# Fitting a helical minibinder to a UrcA family protein

The site on this UrcA family protein from Alphaproteobacteria posed a problem of mixed chemistry. Phenylalanines, valines and methionines offered nonpolar surface, and glycines left backbone exposed, but glutamates and histidines lay among them. A binder had to cover the greasy parts without stranding polar groups away from water.

Target sequence: MKKTVLLAGALLASLQSHAVTAQSLPRYDVKAHCREVAAFGGAFSESTMDGCMQMEQSAYDQLKRTFPDLSASMRKHCDEVASFGGHGSYSTLQGCIQMEQSSARRNAGTEFKY

Starting binder, 72 residues: MTKVEIESVQVRLAIIQAEYESAGGKLDRAGLNGAISELEYLLNLVKKNKSPDKELEKEVEENLKAFKKLRQ

Computed backbone of the complex, before any changes:
């Protein structure tokens, strides 16, 4: 029956759509992160909350432009670093990426000498 | 602590120091309170770990002490 051969081909085509979704900027609960920080110095601090939110927004706006261009391994590593403590932080994600990129540039220029 | 956990705390300490330097060492009272709150949060993360890194704990405590002294 010719129809049974077509079913095997359709299964292979559906597997190709899995690759596209891994590169998006992670979505962190920034308000929850900043509330936790703002509460930790004693009574909740509105000025700490505001400063935290501004810093996170600045980091997020920069990361929107740069994060898709990073290697998959750097994205995964720095997402794990930024997510430590539960909620995630875009300023921490940006700091991790800057350190990794700086190290990668040094490694590309490094030669071992005997 | 795992390498990822240590690196997370180290990155956040570096951000706090960079903000202080960027302000020319002249954080206002609100900026100092924010830095202190973040440092106290970080110290809690390190201390509540199943296996706290004692050198990292000391580093966070030293930063916290320094910023509290600046606020006085």
């Amino acid at each position: 029956m010719k129809k049974t051969v077509l079913l095997a081909g359709a299964l292979l085509a559906s597997l190709q759509s899995h690759a596209v979704t891994a590169q998006s900027l992670p979505r962190y609960d920034v308000k929850a992160h900043c509330r936790e920080v703002a509460a930790f110095g004693g009574a909740f601090s509105e000025s700490t909350m505001d400063g935290c939110m501004q810093m996170e927004q600045s980091a997020y706006d920069q990361l929107k432009r740069t994060f898709p261009d990073l290697s998959a391994s750097m994205r995964k590593h720095c997402d794990e670093v930024a997510s430590f403590g539960g909620h995630g932080s875009y300023s921490t994600l940006q700091g991790c990426i800057q350190m990794e990129q700086s190290s990668a540039r040094r490694n590309a220029g490094t030669e071992f000498k005997y | 602590m795992t390498k990822v956990e240590i690196e997370s705390v180290q990155v956040r300490l570096a951000i706090i120091q960079a903000e202080y330097e960027s302000a020319g060492g002249k954080l206002d009272r609100a900026g100092l309170n924010g830095a202190i709150s973040e440092l106290e949060y970080l110290l809690n993360l390190v201390k509540k770990n199943k296996s706290p890194d004692k050198e990292l704990e000391k580093e966070v405590e030293e930063n916290l002490k320094a910023f509290k002294k600046l606020r006085q």

All structures and binding outcomes here were predicted by computer, not measured.

At the start, binder helix 1 ran past target His77, Val81, Phe84 and the stretch from Ser91 to Met99. Binder helix 2 lay against target Glu36, Val37 and Phe40, and reached Phe84 and Gly85. A script chose the edits, applying each candidate's changes to the best design so far, against which it was then compared. Edits always refer to the binder.

## The target's phenylalanine loops and Met55

The first candidate combined Ala14Gly with Leu45Glu and was predicted to weaken binding greatly. Binder Leu45 had rested against target Phe84 and Gly85, whereas glutamate only grazed Gly85. Gly14 lost alanine's faint contact with target Met99, and binder Glu38 came away from target Val37. Replacing a nonpolar contact with a charge probably hurt, but glycine can also destabilize a helix, so the blame could not be assigned. Neither edit was kept.

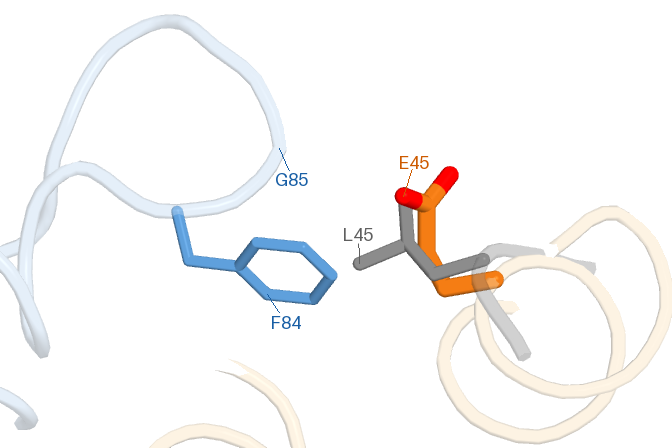
Leu45Glu beside target Phe84 and Gly85, with the old side chain gray, the new one orange and target residues blue. The close-ups each come from a single predicted structure, whose polar contacts are dashed; the text follows the consensus of the predictions, so the two can differ.

Modelling Glu19Asn suggested better binding, and the edit was carried forward. Glutamate had leaned on target Met55, which asparagine hardly reached, while binder Glu7 settled more closely against target His77. Since direct contact at position 19 shrank, the benefit may have come from removing a negative charge beside a nonpolar side chain.

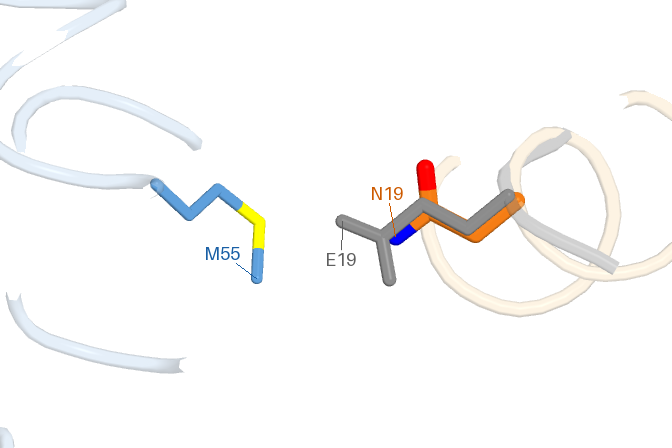
Glu19Asn with target Met55.

The computed verdict on Glu40Lys was improved binding, so it too joined the best design so far. Both side chains lay against target Phe40, and the contacts alone did not explain the gain. Plausibly, a carboxylate was a poor neighbour for an aromatic ring in a region that also held target Glu36.

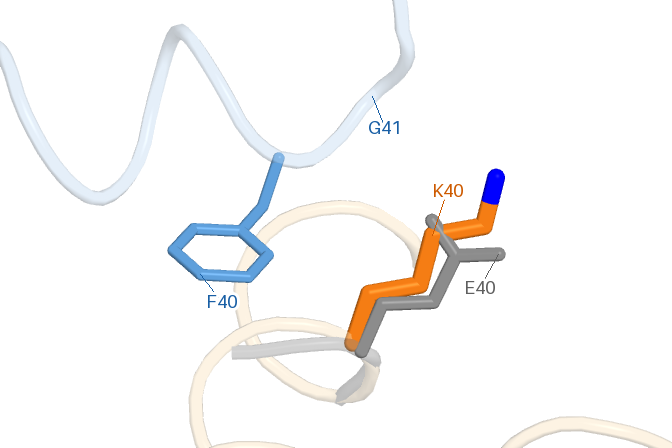
Glu40Lys with target Phe40 and Gly41.

## Helix 2 along the target's Val37 to Cys52 stretch

For Asn33Asp, the predicted verdict was neutral, and asparagine stayed. Either residue only skimmed target Thr48, so the new charge probably remained in solvent. A hydrogen bond appeared between binder Ser37 and the backbone of target Val37, with no evident benefit.

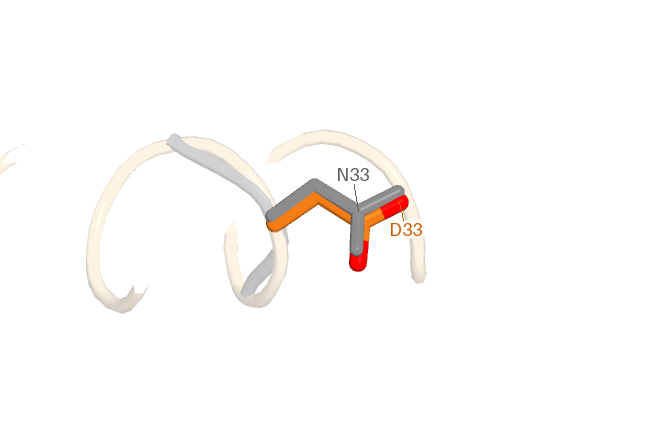
Asn33Asp, with no target residue near enough to be drawn.

With Ala30Asp and Gly34Leu together, the modelled interaction was favoured, and both were kept. Binder position 30 remained at the fringe of target Ser47. Position 34 went from scarcely meeting target Thr48 to placing a leucine against Gly51 and Cys52. A glycine in a target helix leaves room for a partner's side chain to approach the backbone, which made leucine the likelier contributor, although it was never tested alone. Binder Glu38 lost its close contact with target Val37 along the way.

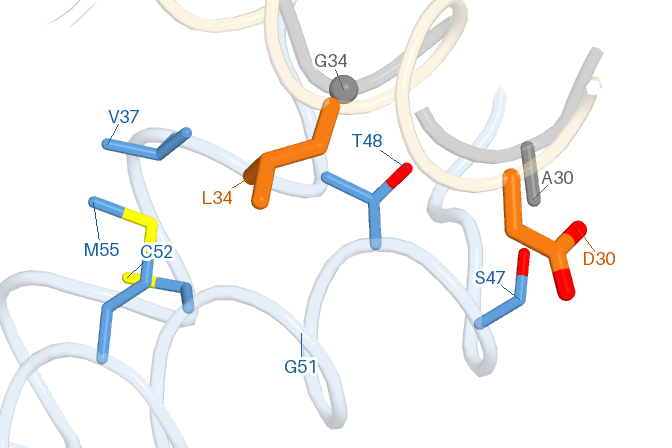
Gly34Leu and Ala30Asp with target Ser47, Thr48, Gly51 and Cys52.

Ser37Tyr left predicted binding about where it was and was not adopted. Serine had contacted target Val37. Tyrosine spread over Val37, Ala38, Phe40, Gly41, Ser45 and Thr48 of the target and hydrogen bonded to its backbone at Ala43. Perhaps the cost of ordering and desolvating the larger group cancelled what the broader footprint offered.

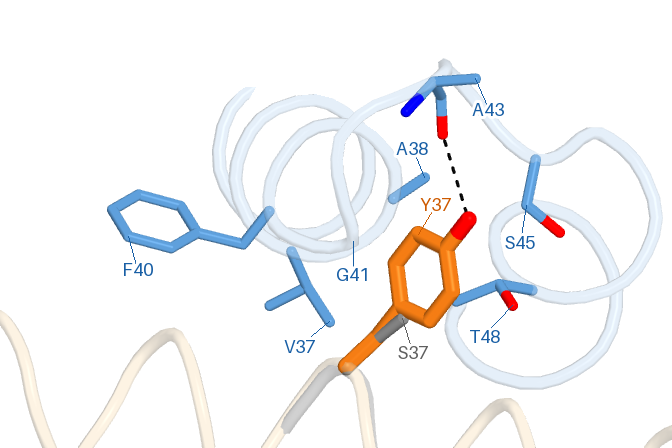
Ser37Tyr among target Val37, Ala38, Phe40, Gly41, Ala43, Ser45 and Thr48.

## The target's His77 to Gly95 surface

Evaluating Val4Lys with Val9Met suggested much poorer binding, and the pair was dropped. Binder Val4 had sat against target Glu80 and Val81. Lysine kept those contacts, adding a salt bridge to Glu80 and a hydrogen bond to target His77, while Met9 pressed on target Phe84, which valine had only brushed. Elsewhere, binder Ile15 gained contact with target Gly95 and binder Tyr41 hydrogen bonded to target Glu36, but binder Leu45 lost Phe84. Methionine may have competed with leucine for that ring, or lysine may have fitted poorly; the paired edits left this open.

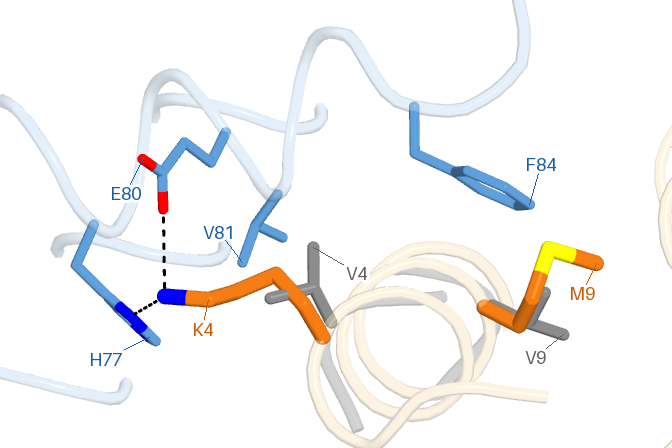
Val4Lys and Val9Met with target His77, Glu80, Val81 and Phe84.

The verdict on Ile15Met with Leu45Tyr was that predicted binding worsened, so neither was retained. Met15 made firmer contact with target Gly95 than isoleucine had. Tyr45 held target Phe84 but gave up Gly85, and binder Tyr41 slipped off target Val37. As with glutamate earlier, replacing Leu45 reduced coverage of this loop, hinting that leucine's shape suited it, though a second edit was present both times.

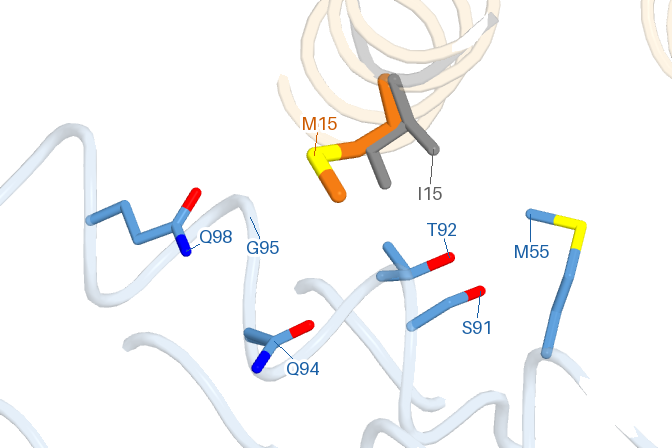
Ile15Met with target Met55, Ser91, Thr92 and Gly95.

## The middle of helix 2

Looking at Tyr41Lys, the computed effect was neutral, and tyrosine remained. Lysine preserved contact with target Glu36 and Phe40, lost Val37 and formed a salt bridge with Glu36. Binder Arg12 also exchanged its contact with target Thr92 for a hydrogen bond to Ser91. Surface salt bridges often repay little more than the cost of displacing water, which may have applied here.

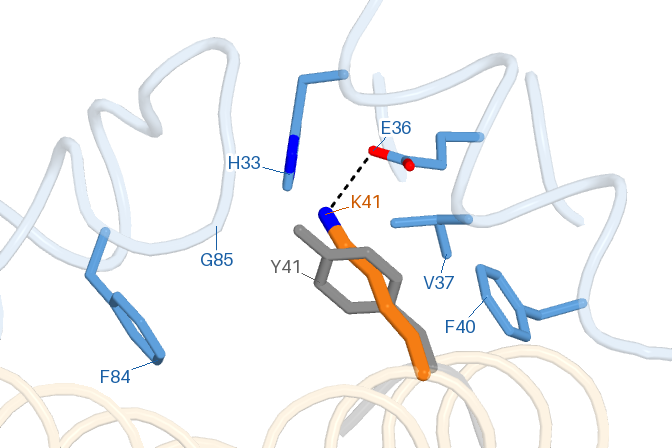
Tyr41Lys with target Glu36, Val37 and Phe40.

Under Glu38Gln, the interaction was predicted to be essentially unaffected, and the edit was set aside. Both residues made only glancing contact with target Val37 and Met55. Removing a negative charge was thus no general recipe, and its value seemed to depend on where the charge sat.

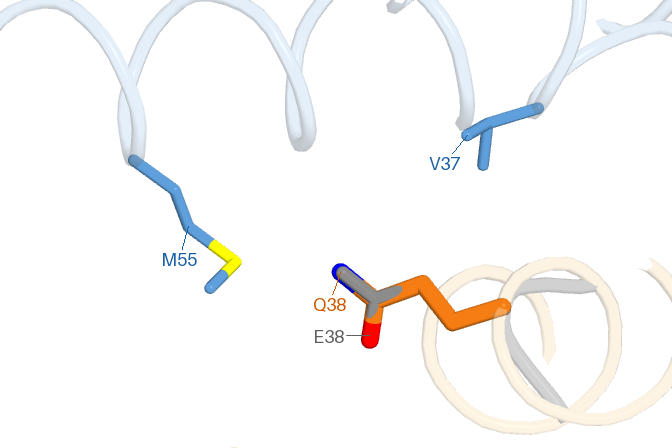
Glu38Gln with target Val37 and Met55.

Asn33Glu left modelled binding much as it was and was not kept. Even this longer side chain hardly met target Thr48. Together with the aspartate result, that suggested binder position 33 lay too far out for an acid to matter.

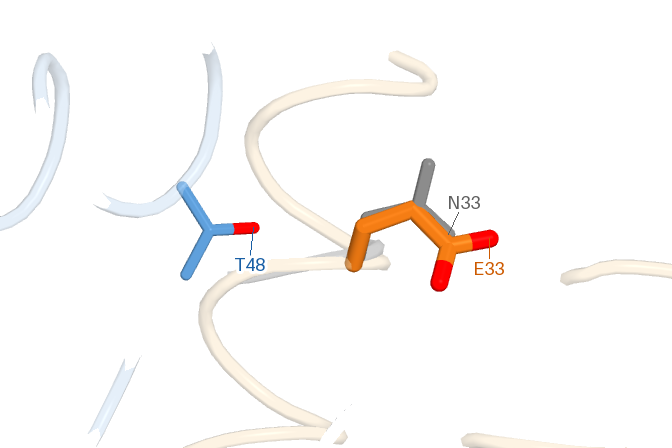
Asn33Glu with target Thr48.

## Helix 1 against target Val81 and Phe84

Modelling Ser8Ala suggested little change in binding, so serine stayed. Alanine lost the hydrogen bond to the backbone of target Val81 but still nestled against Val81 and Phe84, and binder Arg12 gained a hydrogen bond to target Ser91. Either that bond compensated, or the close fit of a small residue mattered more than the hydroxyl.

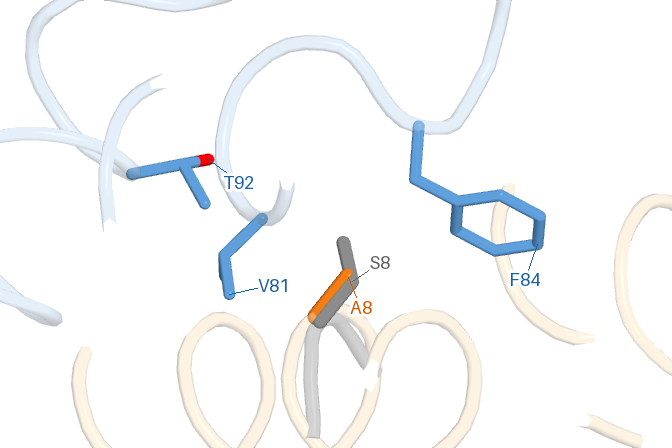
Ser8Ala with target Val81, Phe84 and Thr92.

For Glu5Tyr with Ala14Asn, the computed verdict was worsened binding, and both were discarded. Tyr5 lay on target Phe84 as glutamate had, and Asn14 stayed at the edge of target Met99. Binder Val4 gained contact with Phe84, while binder Tyr41 lost target Val37. These shifts gave no clear explanation. Asparagine, like the glycine tried earlier, forms helices less readily than alanine, so a less stable helix 1 was one possibility.

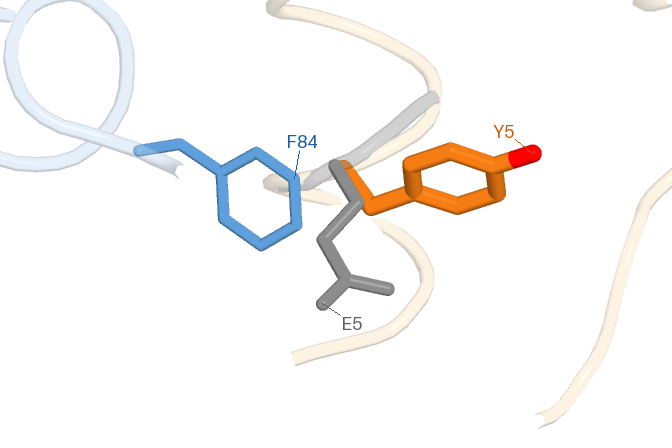
Glu5Tyr with target Phe84.

Turning to Val4Trp, the prediction was unfavorable, and valine was retained. Tryptophan contacted target His77 and Glu80 but no longer Val81. This single edit gave cleaner evidence than the lysine candidate, and both were consistent with a compact side chain fitting this spot better than a long or bulky one.

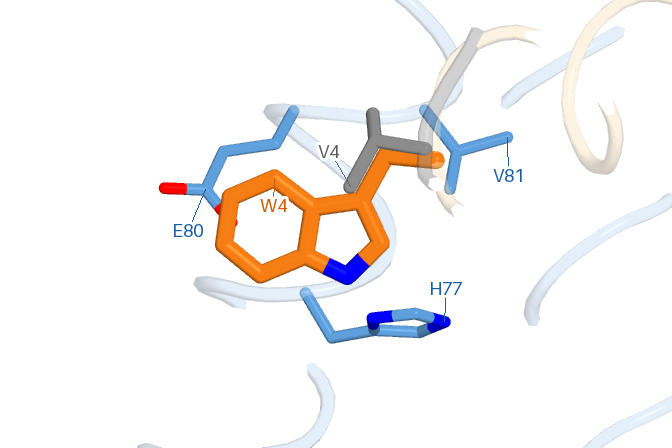
Val4Trp with target His77, Glu80 and Val81.

## Around the target's Phe40, Gly51, Met55 and His77

With Tyr41Arg, the interaction was expected to be about the same, and the edit was not taken up. Arginine covered target Glu36, Val37 and Phe40 just as tyrosine had. Its long stem and flat end apparently stood in for the ring, with no net reward for the positive charge.

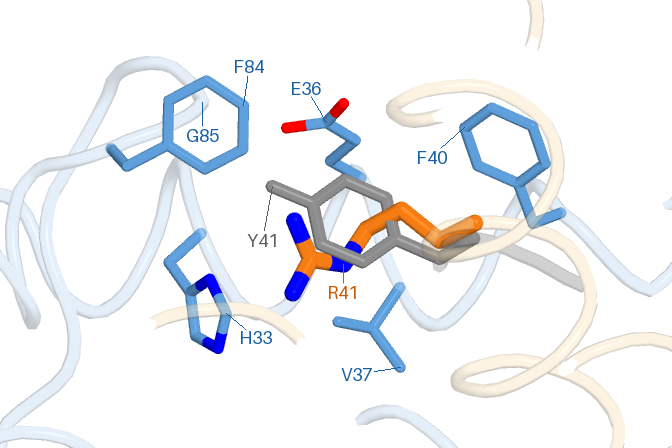
Tyr41Arg with target Glu36, Val37 and Phe40.

Leu34Arg with Lys40Trp left predicted binding roughly unchanged, so the best design so far stood. Arg34 kept target Gly51 and traded Cys52 for Thr48, while Trp40 lay against target Phe40 as lysine had. Unless opposing effects cancelled, binder position 34 tolerated another long side chain, and the earlier gain at position 40 owed more to losing glutamate than to acquiring a positive charge.

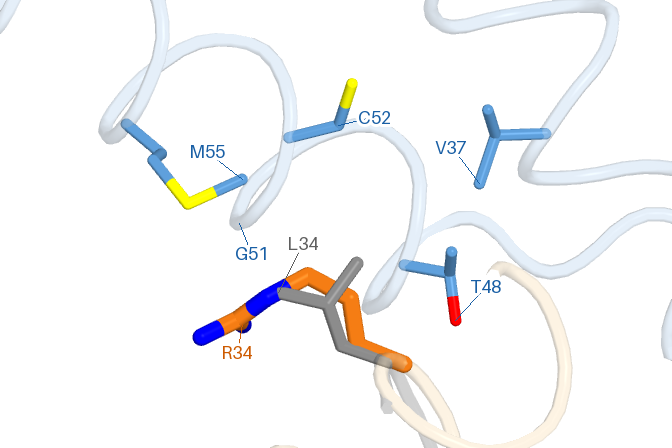
Leu34Arg with target Thr48, Gly51 and Cys52.

Evaluating Glu7Ser with Leu34Val suggested far poorer binding, and neither was kept. Binder Glu7 had hydrogen bonded to target His77 and rested against His77 and Val81. Serine retained only a trace of the Val81 contact, though it removed a charge close to target Glu100. Val34 contacted target Thr48 instead of Gly51 and Cys52, and binder Glu38 regained target Val37. Each helix had lost a foothold, and either loss could have driven the result.

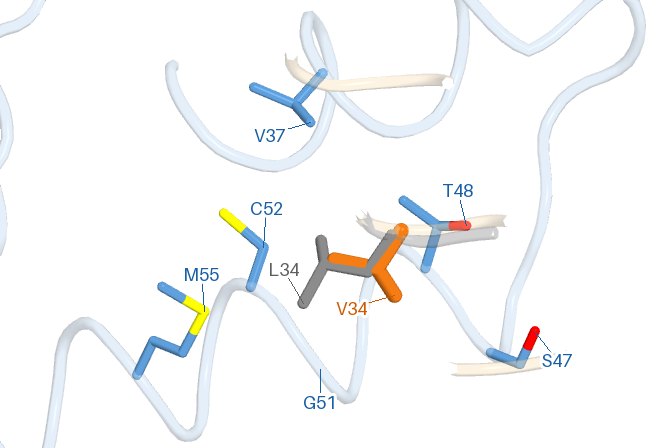
Leu34Val with target Thr48, Gly51 and Cys52.

The modelled verdict on Tyr41Phe was steady binding, and tyrosine again stayed. Phenylalanine held target Glu36 and Phe40 while losing Val37. Every residue tried at binder position 41 had kept contact with Glu36 and Phe40, suggesting that spanning them was enough and the hydroxyl was dispensable.

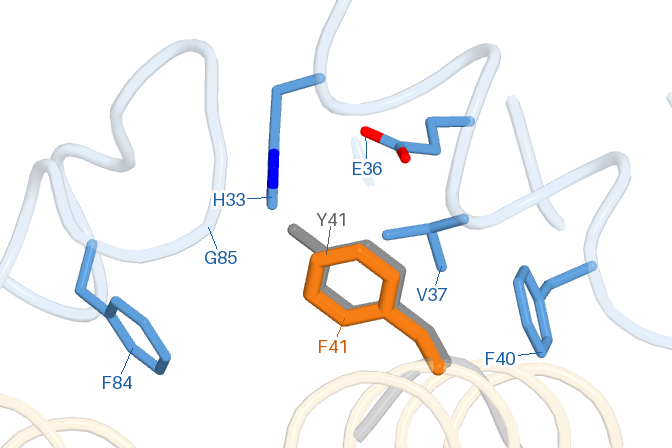
Tyr41Phe with target Glu36, Val37 and Phe40.

For Asn19Tyr, the prediction was neutral, and the edit was not adopted. Tyrosine, like asparagine, only brushed target Met55, while binder Glu38 recovered contact with target Val37. That such different uncharged residues fared alike supported the idea that position 19 had benefited from shedding its acid.

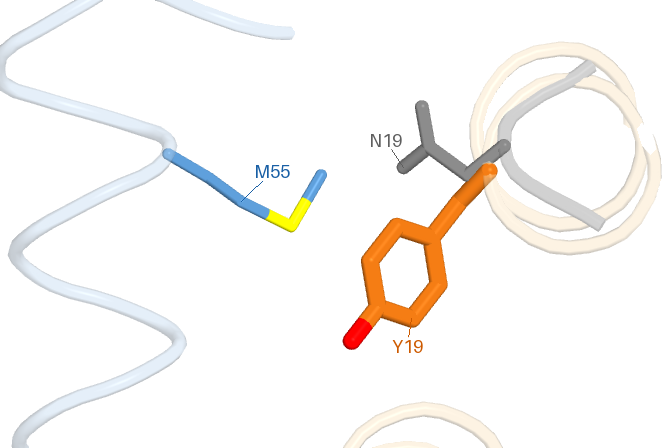
Asn19Tyr with target Met55.

## The interface as a whole

The best design overall carried Glu19Asn, Ala30Asp, Gly34Leu and Glu40Lys. It was predicted to bind far better than the start, and its interface was modelled with confidence.

Final binder sequence: MTKVEIESVQVRLAIIQANYESAGGKLDRDGLNLAISELKYLLNLVKKNKSPDKELEKEVEENLKAFKKLRQ

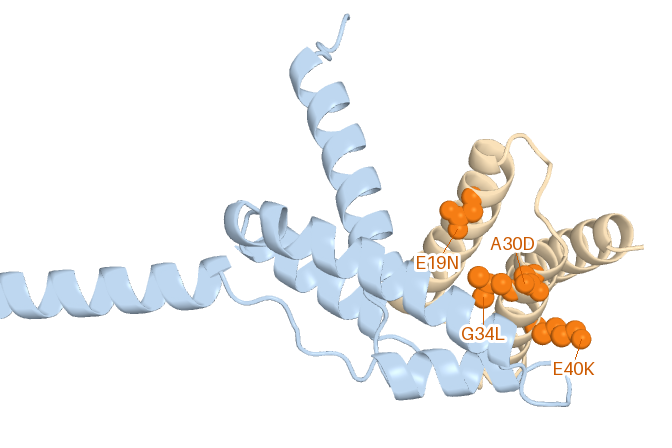
The final complex, with the target pale blue, the binder pale orange and side chains that differ from the start as orange spheres.

On binder helix 1, the predictions favored a compact Val4 against target Glu80 and Val81, and accepted either serine or alanine at position 8. Keeping Glu7 at target His77 and a helix-forming Ala14 also looked prudent, on the evidence of paired edits. Binder Val11 covered target Thr92, Gly95, Cys96 and Met99, and binder Arg12 hydrogen bonded to the target backbone at Ala82 and Phe84, but neither was varied.

On helix 2, the favored designs had a side chain at position 34 long enough to reach target Gly51, a long or aromatic residue at 41 across target Glu36 and Phe40, and leucine at 45 over target Phe84 and Gly85. The readings for 34 and 45 also rested on paired edits.

The predictions argued against glutamate at binder positions 19 and 40, beside target Met55 and Phe40, and against bulk at position 4. The charge changes tried at the peripheral positions 33 and 38 mattered little, and extra hydrogen bonds or salt bridges were no guarantee of a gain. Overall, they favored covering the target's nonpolar patches with well-fitted side chains and keeping acids off its Met55 and Phe40.